Mutational analysis of a minibinder against RlpA

The target was the probable endolytic peptidoglycan transglycosylase RlpA from Flavobacteriaceae.

Target sequence: MISLTKKFTAILLLLSFTLLMSSCGSSKSKTDSSRGTTYKSKGVASYYHDKFNGKKTASGERFSNKEYTAAHKNLPFGTKVRVTNLENGKSVIVAINDRGPFSKGREIDLSKKAFMEISDKKTHGELSVKIEVLK

Starting binder sequence: SDVERVWARLDRPDPDDAFREFLLAVWLARQPGSKRRAYRAHRRRIEYIRDDEAEEVAEAFEEHAEDPDPALREEARRLLAELRRRARR

Modelled complex:
């Protein structure tokens, strides 16, 4: 005859296990709340030269390579985007405050800080990226 | 609007920033209702674009050479030819 204490111990362990699974679900919910809508599944990113520091962007803001900002031809000023390096999976969030790039084959120009955050040491000045618009 | 913010920036022309102002006018030319005003902005700035800047501006401007309006298309092709001539200097 199994004692009541052994049955109670088994129920307590199951409750502990269930709570751990609930915690994992909570982490997934936080990730989902930051979901973006894919704007571009693959594009080329570069970054601003330091000579642009202190110059006005198309929005009229002062540019700084130390801020998390970007240029895009079409996205409205103030749009938040998640830019993901397709080679390493690293991402950064930037605000659109400028127009460009205007050269063929480039999709987005990042501040140097944003670019370097998602780069590896072997990066050659351009990245293959995904762009998602955040709400 | 974003279009009006960019026009406010271009309403105070800076010859030392003509390269970027020209590129912003390229963007403005693609916006509804801005095209002829944007071409005037191009004409006022093209002489201040440096020869080493001209290829990048020409690449950005290239699609305007196929504008459906014949008068604008002719002007775009003329401006594009000038930019490419300077890029070869």
């Amino acid at each position: 005859m199994i004692s009541l204490t052994k049955k109670f111990t088994a129920i307590l362990l199951l409750l502990s296990f269930t709570l751990l699974m609930s915690s994992c679900g909570s982490s997934k919910s936080k990730t989902d709340s930051s979901r973006g809508t894919t704007y571009k599944s693959k594009g080329v990113a570069s970054y601003y030269h330091d000579k642009f520091n202190g110059k006005k962007t198309a929005s009229g803001e002062r540019f700084s390579n130390k801020e998390y900002t970007a240029a895009h031809k079409n996205l409205p000023f103030g749009t938040k985007v998640r830019v993901t390096n397709l080679e390493n999976g690293k991402s950064v969030i930037v605000a659109i405050n400028d127009r460009g790039p205007f050269s063929k084959g480039r999709e987005i120009d990042l501040s140097k800080k944003a670019f370097m955050e998602i780069s590896d040491k072997k990066t050659h000045g351009e990245l293959s990226v995904k762009i998602e618009v955040l709400k | 609007s974003d279009v009006e913010r960019v026009w406010a920036r271009l309403d105070r022309p800076d010859p030392d920033d003509a390269f970027r102002e020209f590129l912003l006018a390229v963007w403005l030319a693609r916006q509804p209702g801005s095209k002829r005003r944007a071409y005037r902005a191009h004409r006022r700035r093209i002489e201040y674009i440096r020869d080493d800047e001209a290829e990048e501006v020409a690449e950005a401007f290239e699609e305007h050479a196929e504008d459906p309006d014949p008068a604008l298309r002719e002007e775009a092709r003329r401006l594009l030819a000038e930019l490419r001539r300077r890029a070869r200097r």

None of these binders was made or assayed, and all structures and binding effects are computational predictions.

The p.Arg5Glu + p.Trp27Tyr variant was predicted to bind far worse than the starting design and was dropped. In the parent, binder Arg5 hydrogen-bonded to the backbone of target Ser59 and lay against Ser59 and Phe77. Binder Trp27 hydrogen-bonded to the backbone of target Lys73 and rested on Arg99 and Phe102. The variant could not be placed reliably on the target, and the effects of the charge reversal and the smaller ring could not be separated.

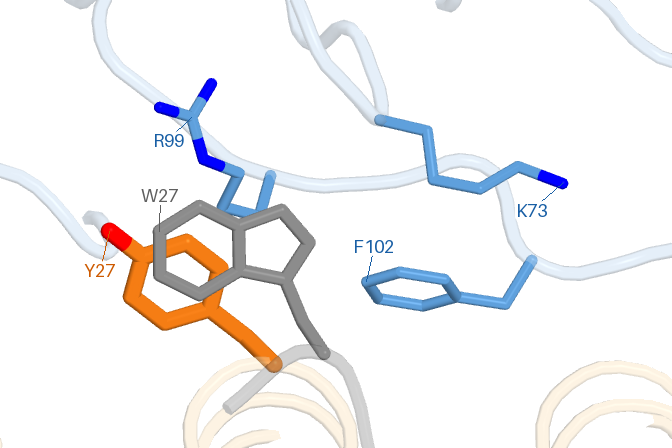
The p.Trp27Tyr site with target Lys73, Arg99 and Phe102, showing the old side chain in gray, the new one in orange and target residues in blue. Dashes in these pictures mark polar contacts in a single prediction; some don't hold up in repeat predictions, and the text doesn't count them.

With p.Val6Tyr + p.Trp27Asp, the predicted hold on the target was far looser, and the parent was retained. Binder Val6, in the first helix, had nestled against target Ala58 and Phe77. No dependable binding arrangement emerged for the variant. Tyrosine may have crowded that site, while aspartate at position 27 lacked a ring to cover target Arg99 and Phe102; either could have been responsible.

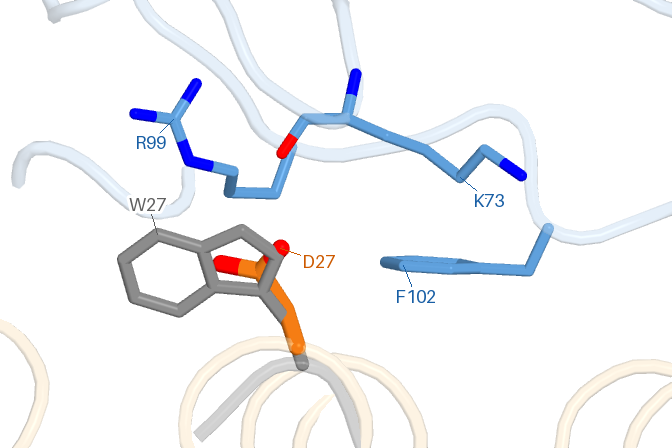
The p.Trp27Asp variant laid onto the parent's pose, with target Lys73, Arg99 and Phe102.

The pair p.Val6Ile + p.Glu59Gln weakened predicted affinity and was rejected. Binder Ile6 met target Ala58 and Phe77 as valine had, but the binder shifted on the target. In the fourth helix, binder Glu59 had only grazed target Ser103, and glutamine made no lasting contact. The extra carbon at position 6 may have displaced the binder, although a contribution from the lost charge could not be excluded.

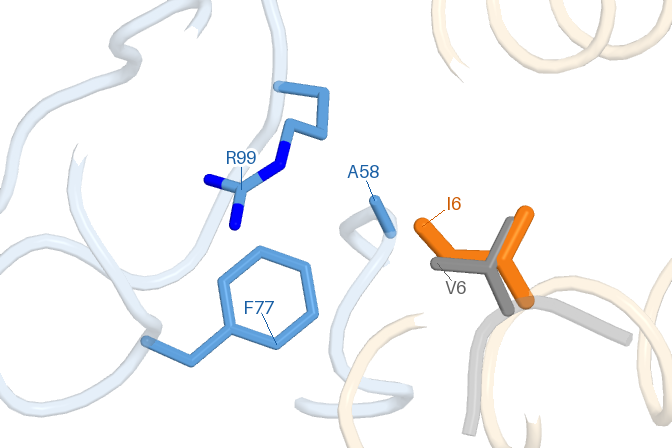
The p.Val6Ile site with target Ala58, Phe77 and Arg99.

The p.His42Leu variant was predicted to bind better and became the parent. Position 42 lay in the binder's third helix, where neither histidine nor leucine made persistent contact with the target, so the interface did not explain the gain. Leucine favors helices and may have steadied the binder's own fold.

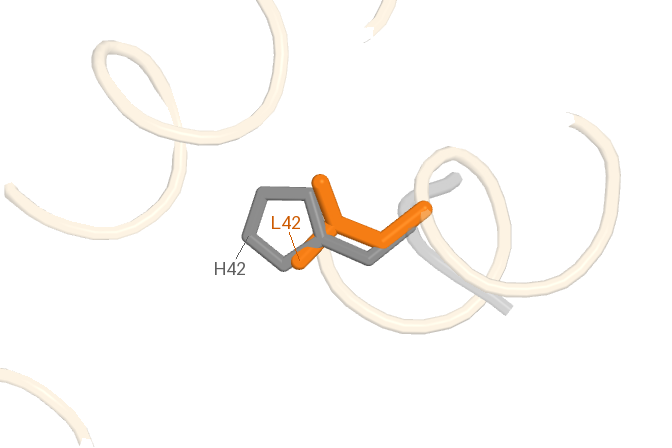
The p.His42Leu site, with no target residue close enough to be drawn.

With p.Asp2Glu, the modelled hold on the target was far looser, and the variant was discarded. Binder Asp2, at the start of the first helix, lay against target Pro76 and Phe77, hydrogen-bonded to the Phe77 backbone and formed a salt bridge with Arg99. The glutamate variant had no trustworthy docked position. Since the charge was preserved, the likely cause was the extra methylene group, which would carry the carboxylate beyond the spot where it could meet both partners.

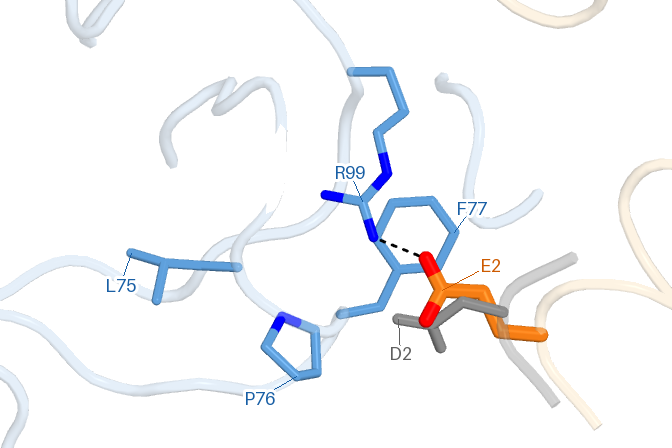
The p.Asp2Glu site with target Leu75, Pro76, Phe77 and Arg99.

The mutation p.Arg50Pro left predicted affinity about the same and was not carried forward. Neither residue at this binder loop position engaged the target consistently. Elsewhere, binder Arg9 gained contact with target Ala58, and binder Glu56 hydrogen-bonded to target Ser103, without evident benefit. The loop appeared to tolerate the restricted backbone of proline.

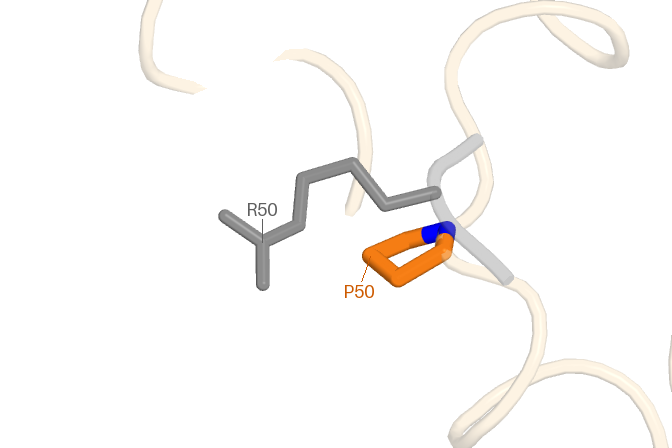
The p.Arg50Pro site, with no target residue near enough to be shown.

The p.Leu24Gln + p.Trp27Tyr variant was predicted to bind far worse and was dropped. Both positions lay in the binder's second helix, where Leu24 had supplied a nonpolar surface against target Ala58 and Arg99, beside the Trp27 ring. The variant's placement was too uncertain to assign new contacts. Burying a polar amide in place of leucine was a plausible cost, but that mutation was not examined alone.

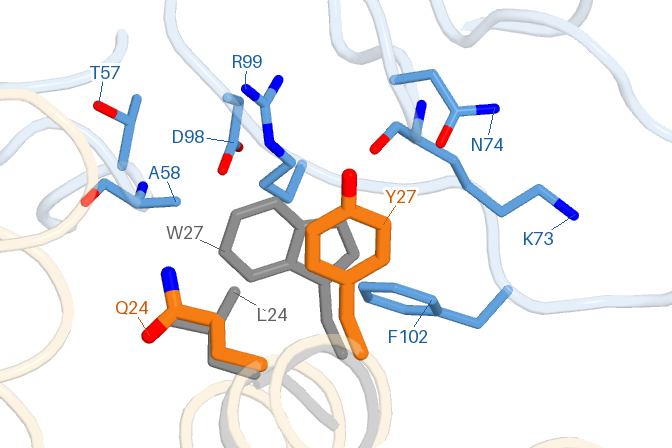
The p.Leu24Gln + p.Trp27Tyr variant laid onto the parent's pose, with target residues including Ala58, Lys73, Arg99 and Phe102.

With p.Trp27Tyr + p.Glu56Ser, the predicted hold was neither appreciably tighter nor looser, and the parent was retained. Binder Tyr27 still covered target Arg99 and Phe102, and it hydrogen-bonded to Arg99 instead of the Lys73 backbone. Binder Ser56 lost the glutamate's marginal contact with target Ser103. Elsewhere, binder Arg9 settled against target Thr57 and Ala58, and binder Asp14 formed a salt bridge with target Lys55. Tyrosine could thus stand in for tryptophan here, which suggested that p.Arg5Glu and p.Leu24Gln had driven the earlier losses in their pairs.

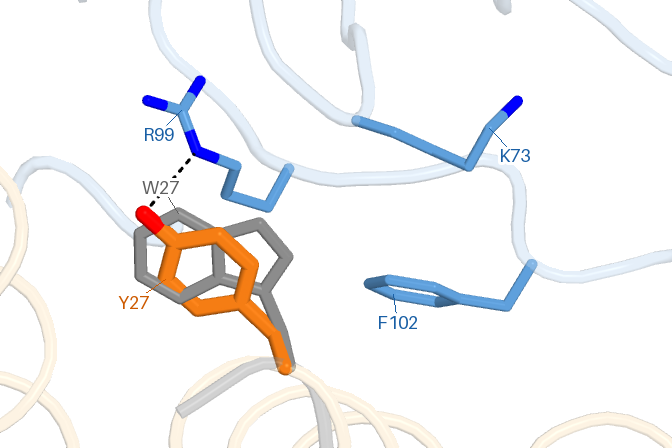
The p.Trp27Tyr site with target Lys73, Arg99 and Phe102.

The pair p.Asp2Thr + p.Glu56Gln greatly weakened predicted affinity and was rejected. No reliable complex was obtained. Threonine could not reproduce the salt bridge from binder Asp2 to target Arg99, and its branched shape may have fitted poorly beside Pro76 and Phe77. Binder Glu56 had only brushed the target and had been replaced in the preceding variant without net loss, making position 2 the likelier cause.

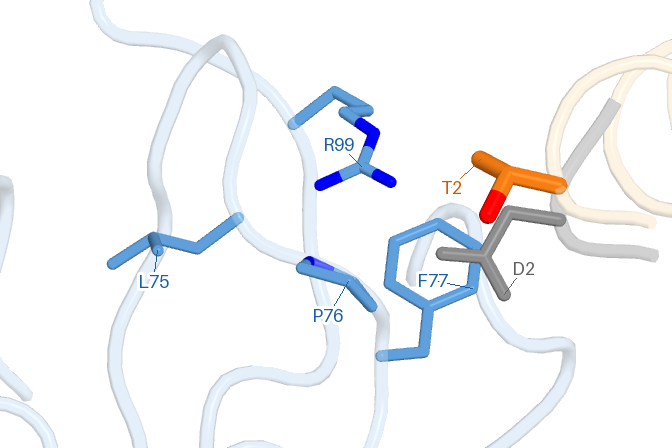
The p.Asp2Thr site with target Leu75, Pro76, Phe77 and Arg99.

The p.Arg12Glu variant was predicted to bind better and became the parent, retaining p.His42Leu. Arg12, in the loop after the binder's first helix, had made no stable target contact, whereas Glu12 formed a salt bridge with target Lys56. Salt bridges also appeared from binder Arg5 to target Glu61 and from binder Asp14 to target Lys55, and binder Arg9 gained contact with target Ala58. Removing a positive charge near the two target lysines may have relieved repulsion; the reversal alone did not show whether the new acid was needed.

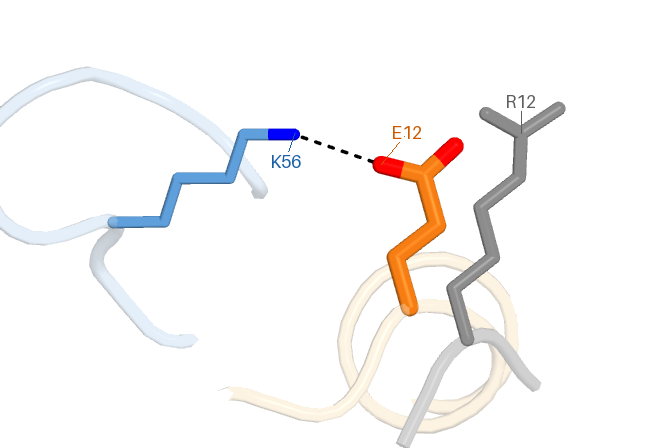
The p.Arg12Glu site with target Lys56.

With p.Leu24Met + p.Glu66Asp, the predicted hold on the target was tighter, and both mutations entered the parent. Binder Met24 kept leucine's contact with target Ala58 but lost that with Arg99, while binder Arg9 gained contact with target Thr57. Position 66, in the binder's fourth helix, did not engage the target before or after. Flexible, nonpolar methionine may have allowed a better seating, but the contacts offered no clear explanation, and neither mutation could be credited separately.

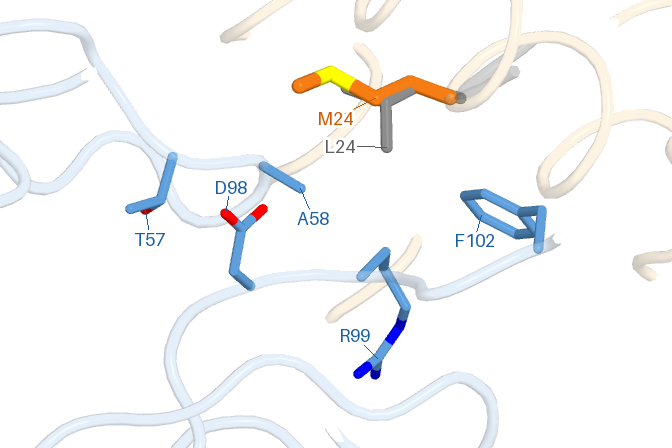
The p.Leu24Met site with target Thr57, Ala58, Asp98, Arg99 and Phe102.

The mutation p.Glu12Asn left predicted affinity essentially unchanged, and Glu12 was kept. Binder Asn12 lost the salt bridge with target Lys56 and formed no regular contact in its place. That bridge therefore seemed to contribute little, and the earlier gain at this position probably came mainly from removing arginine.

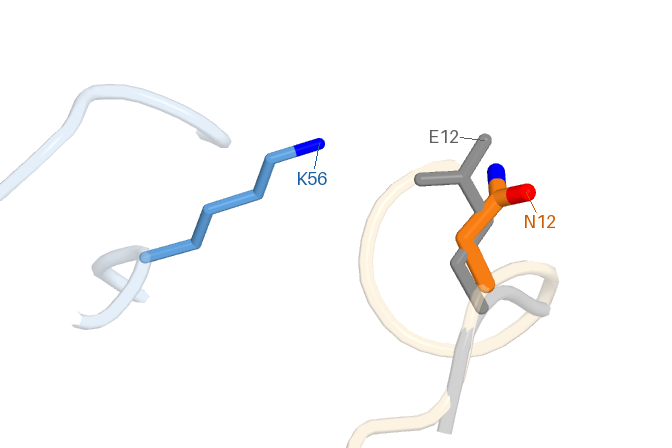
The p.Glu12Asn site with target Lys56.

The p.Asp2Glu + p.Trp27Tyr variant was predicted to bind far worse and was dropped. In the parent, binder Asp2 still linked target Phe77 and Arg99, and binder Trp27 still met target Lys73, Arg99 and Phe102. The variant could not be docked with any certainty. Glutamate at position 2 had produced a similar result alone, so its added length probably sufficed to explain the loss.

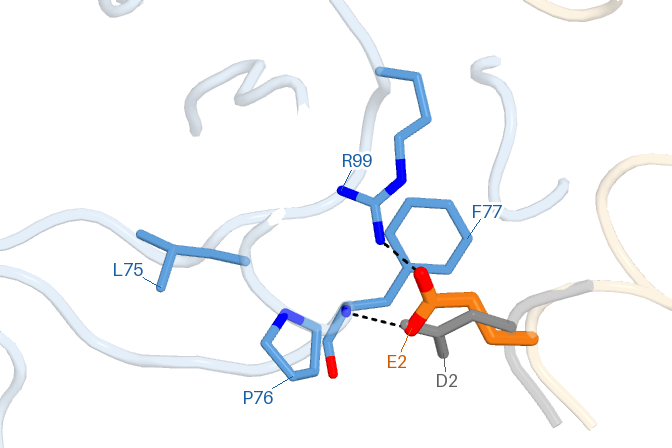
The p.Asp2Glu site with target Leu75, Pro76, Phe77 and Arg99.

With p.Arg5Trp + p.Arg30Met, the modelled hold was far looser, and the parent was retained. Binder Arg30, in the second helix, had sat near the like charge of target Lys73, so a neutral residue might have eased repulsion. Tryptophan at binder position 5, however, could not form arginine's salt bridge to target Glu61 and may have fitted poorly against Ser59 and Phe77. No credible binding mode was found. Both variants lacking Arg5 had fared this way, implicating that position, although each carried a second mutation.

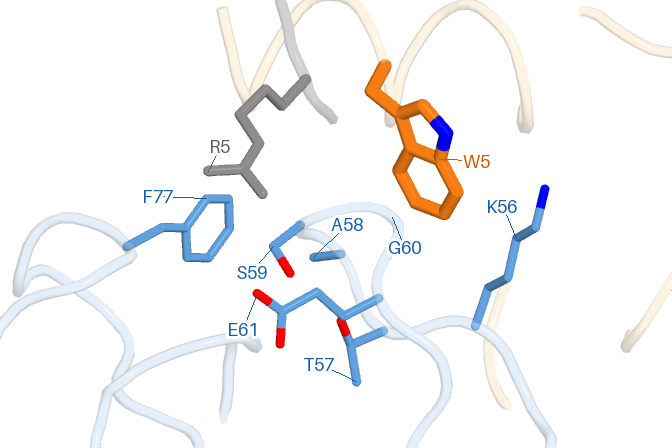
The p.Arg5Trp site with target residues including Ser59, Glu61 and Phe77.

The mutation p.Arg20Gln weakened predicted affinity and was rejected. Binder Arg20, in the second helix, had lain against target Phe52, hydrogen-bonded to the Lys56 backbone and formed a salt bridge with Asp98. Glutamine preserved only the Phe52 contact, and the salt bridge to target Lys55 passed from binder Asp14 to Asp17. The shorter, neutral side chain apparently lacked the reach and charge that this site favored.

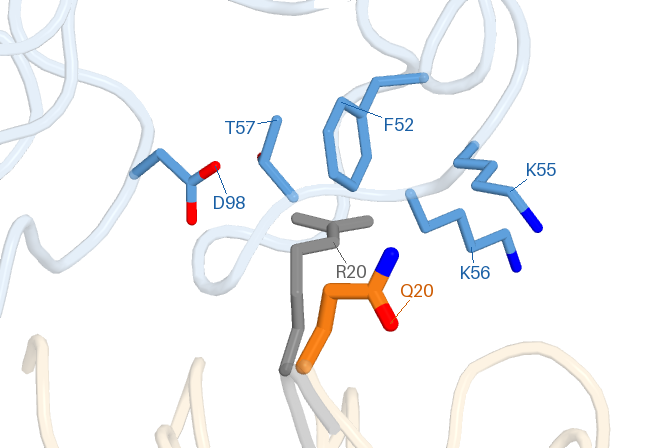
The p.Arg20Gln site with target Phe52, Lys55, Lys56, Thr57 and Asp98.

The p.Leu23Trp variant was predicted to bind worse and was dropped. Both leucine and tryptophan at this position in the binder's second helix rested against target Phe102, so the contacts did not account for the loss. The larger ring gained no new partner and may have been harder to accommodate.

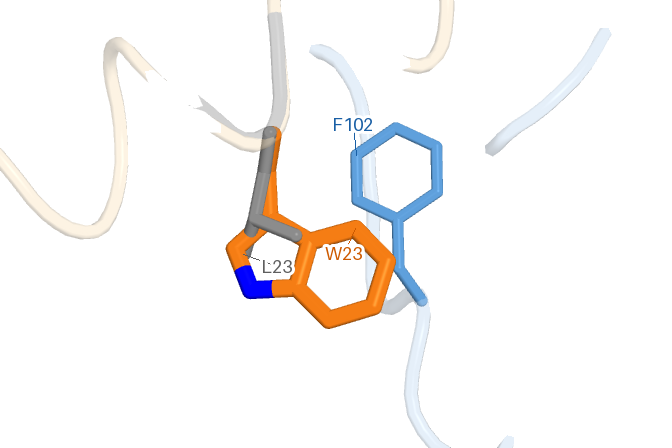
The p.Leu23Trp site with target Phe102.

The best design overall carried p.Arg12Glu + p.Leu24Met + p.His42Leu + p.Glu66Asp. It was predicted to bind far better than the starting design, with a confidently modelled interface.

Final binder sequence: SDVERVWARLDEPDPDDAFREFLMAVWLARQPGSKRRAYRALRRRIEYIRDDEAEEVAEAFEEHADDPDPALREEARRLLAELRRRARR

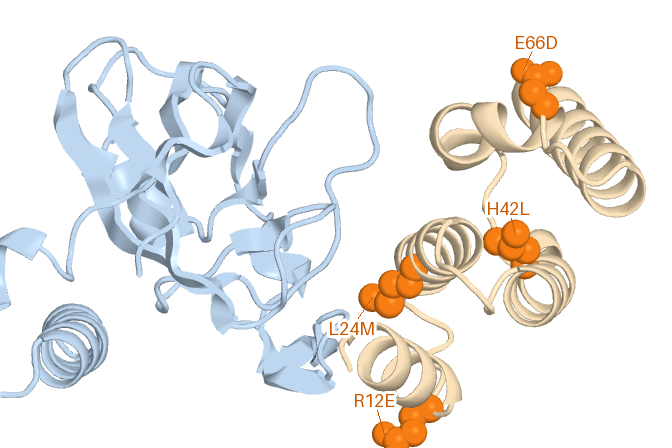
The final complex, with the target in pale blue, the binder in pale orange and side chains that differ from the start as orange spheres.

The predictions favored an interface carried by the binder's first two helices against a mostly loop-formed target surface. In the first helix, they favored a short acid, Asp2, linking target Phe77 and Arg99; Arg5 reaching target Ser59 and Glu61; and compact Val6 against target Ala58 and Phe77. Binder Arg9, never varied, added hydrogen bonds to the backbone of target Lys56 and Thr57. In the second helix, they favored long, cationic Arg20 for target Phe52, Lys56 and Asp98; Leu23 against target Phe102; a nonpolar residue such as Met24 against target Ala58; and tryptophan or tyrosine at position 27 over target Arg99 and Phe102. The connecting loop, facing target Lys55 and Lys56, did best with an acidic or neutral residue at position 12, and Leu42 was preferred away from the interface.

The predictions argued most directly against lengthening binder Asp2, neutralizing Arg20, enlarging Leu23 and keeping arginine at position 12. With less certainty, because the mutations came in pairs, they also disfavored threonine at position 2, replacement of Arg5, bulkier residues at position 6, glutamine at position 24 and aspartate at position 27.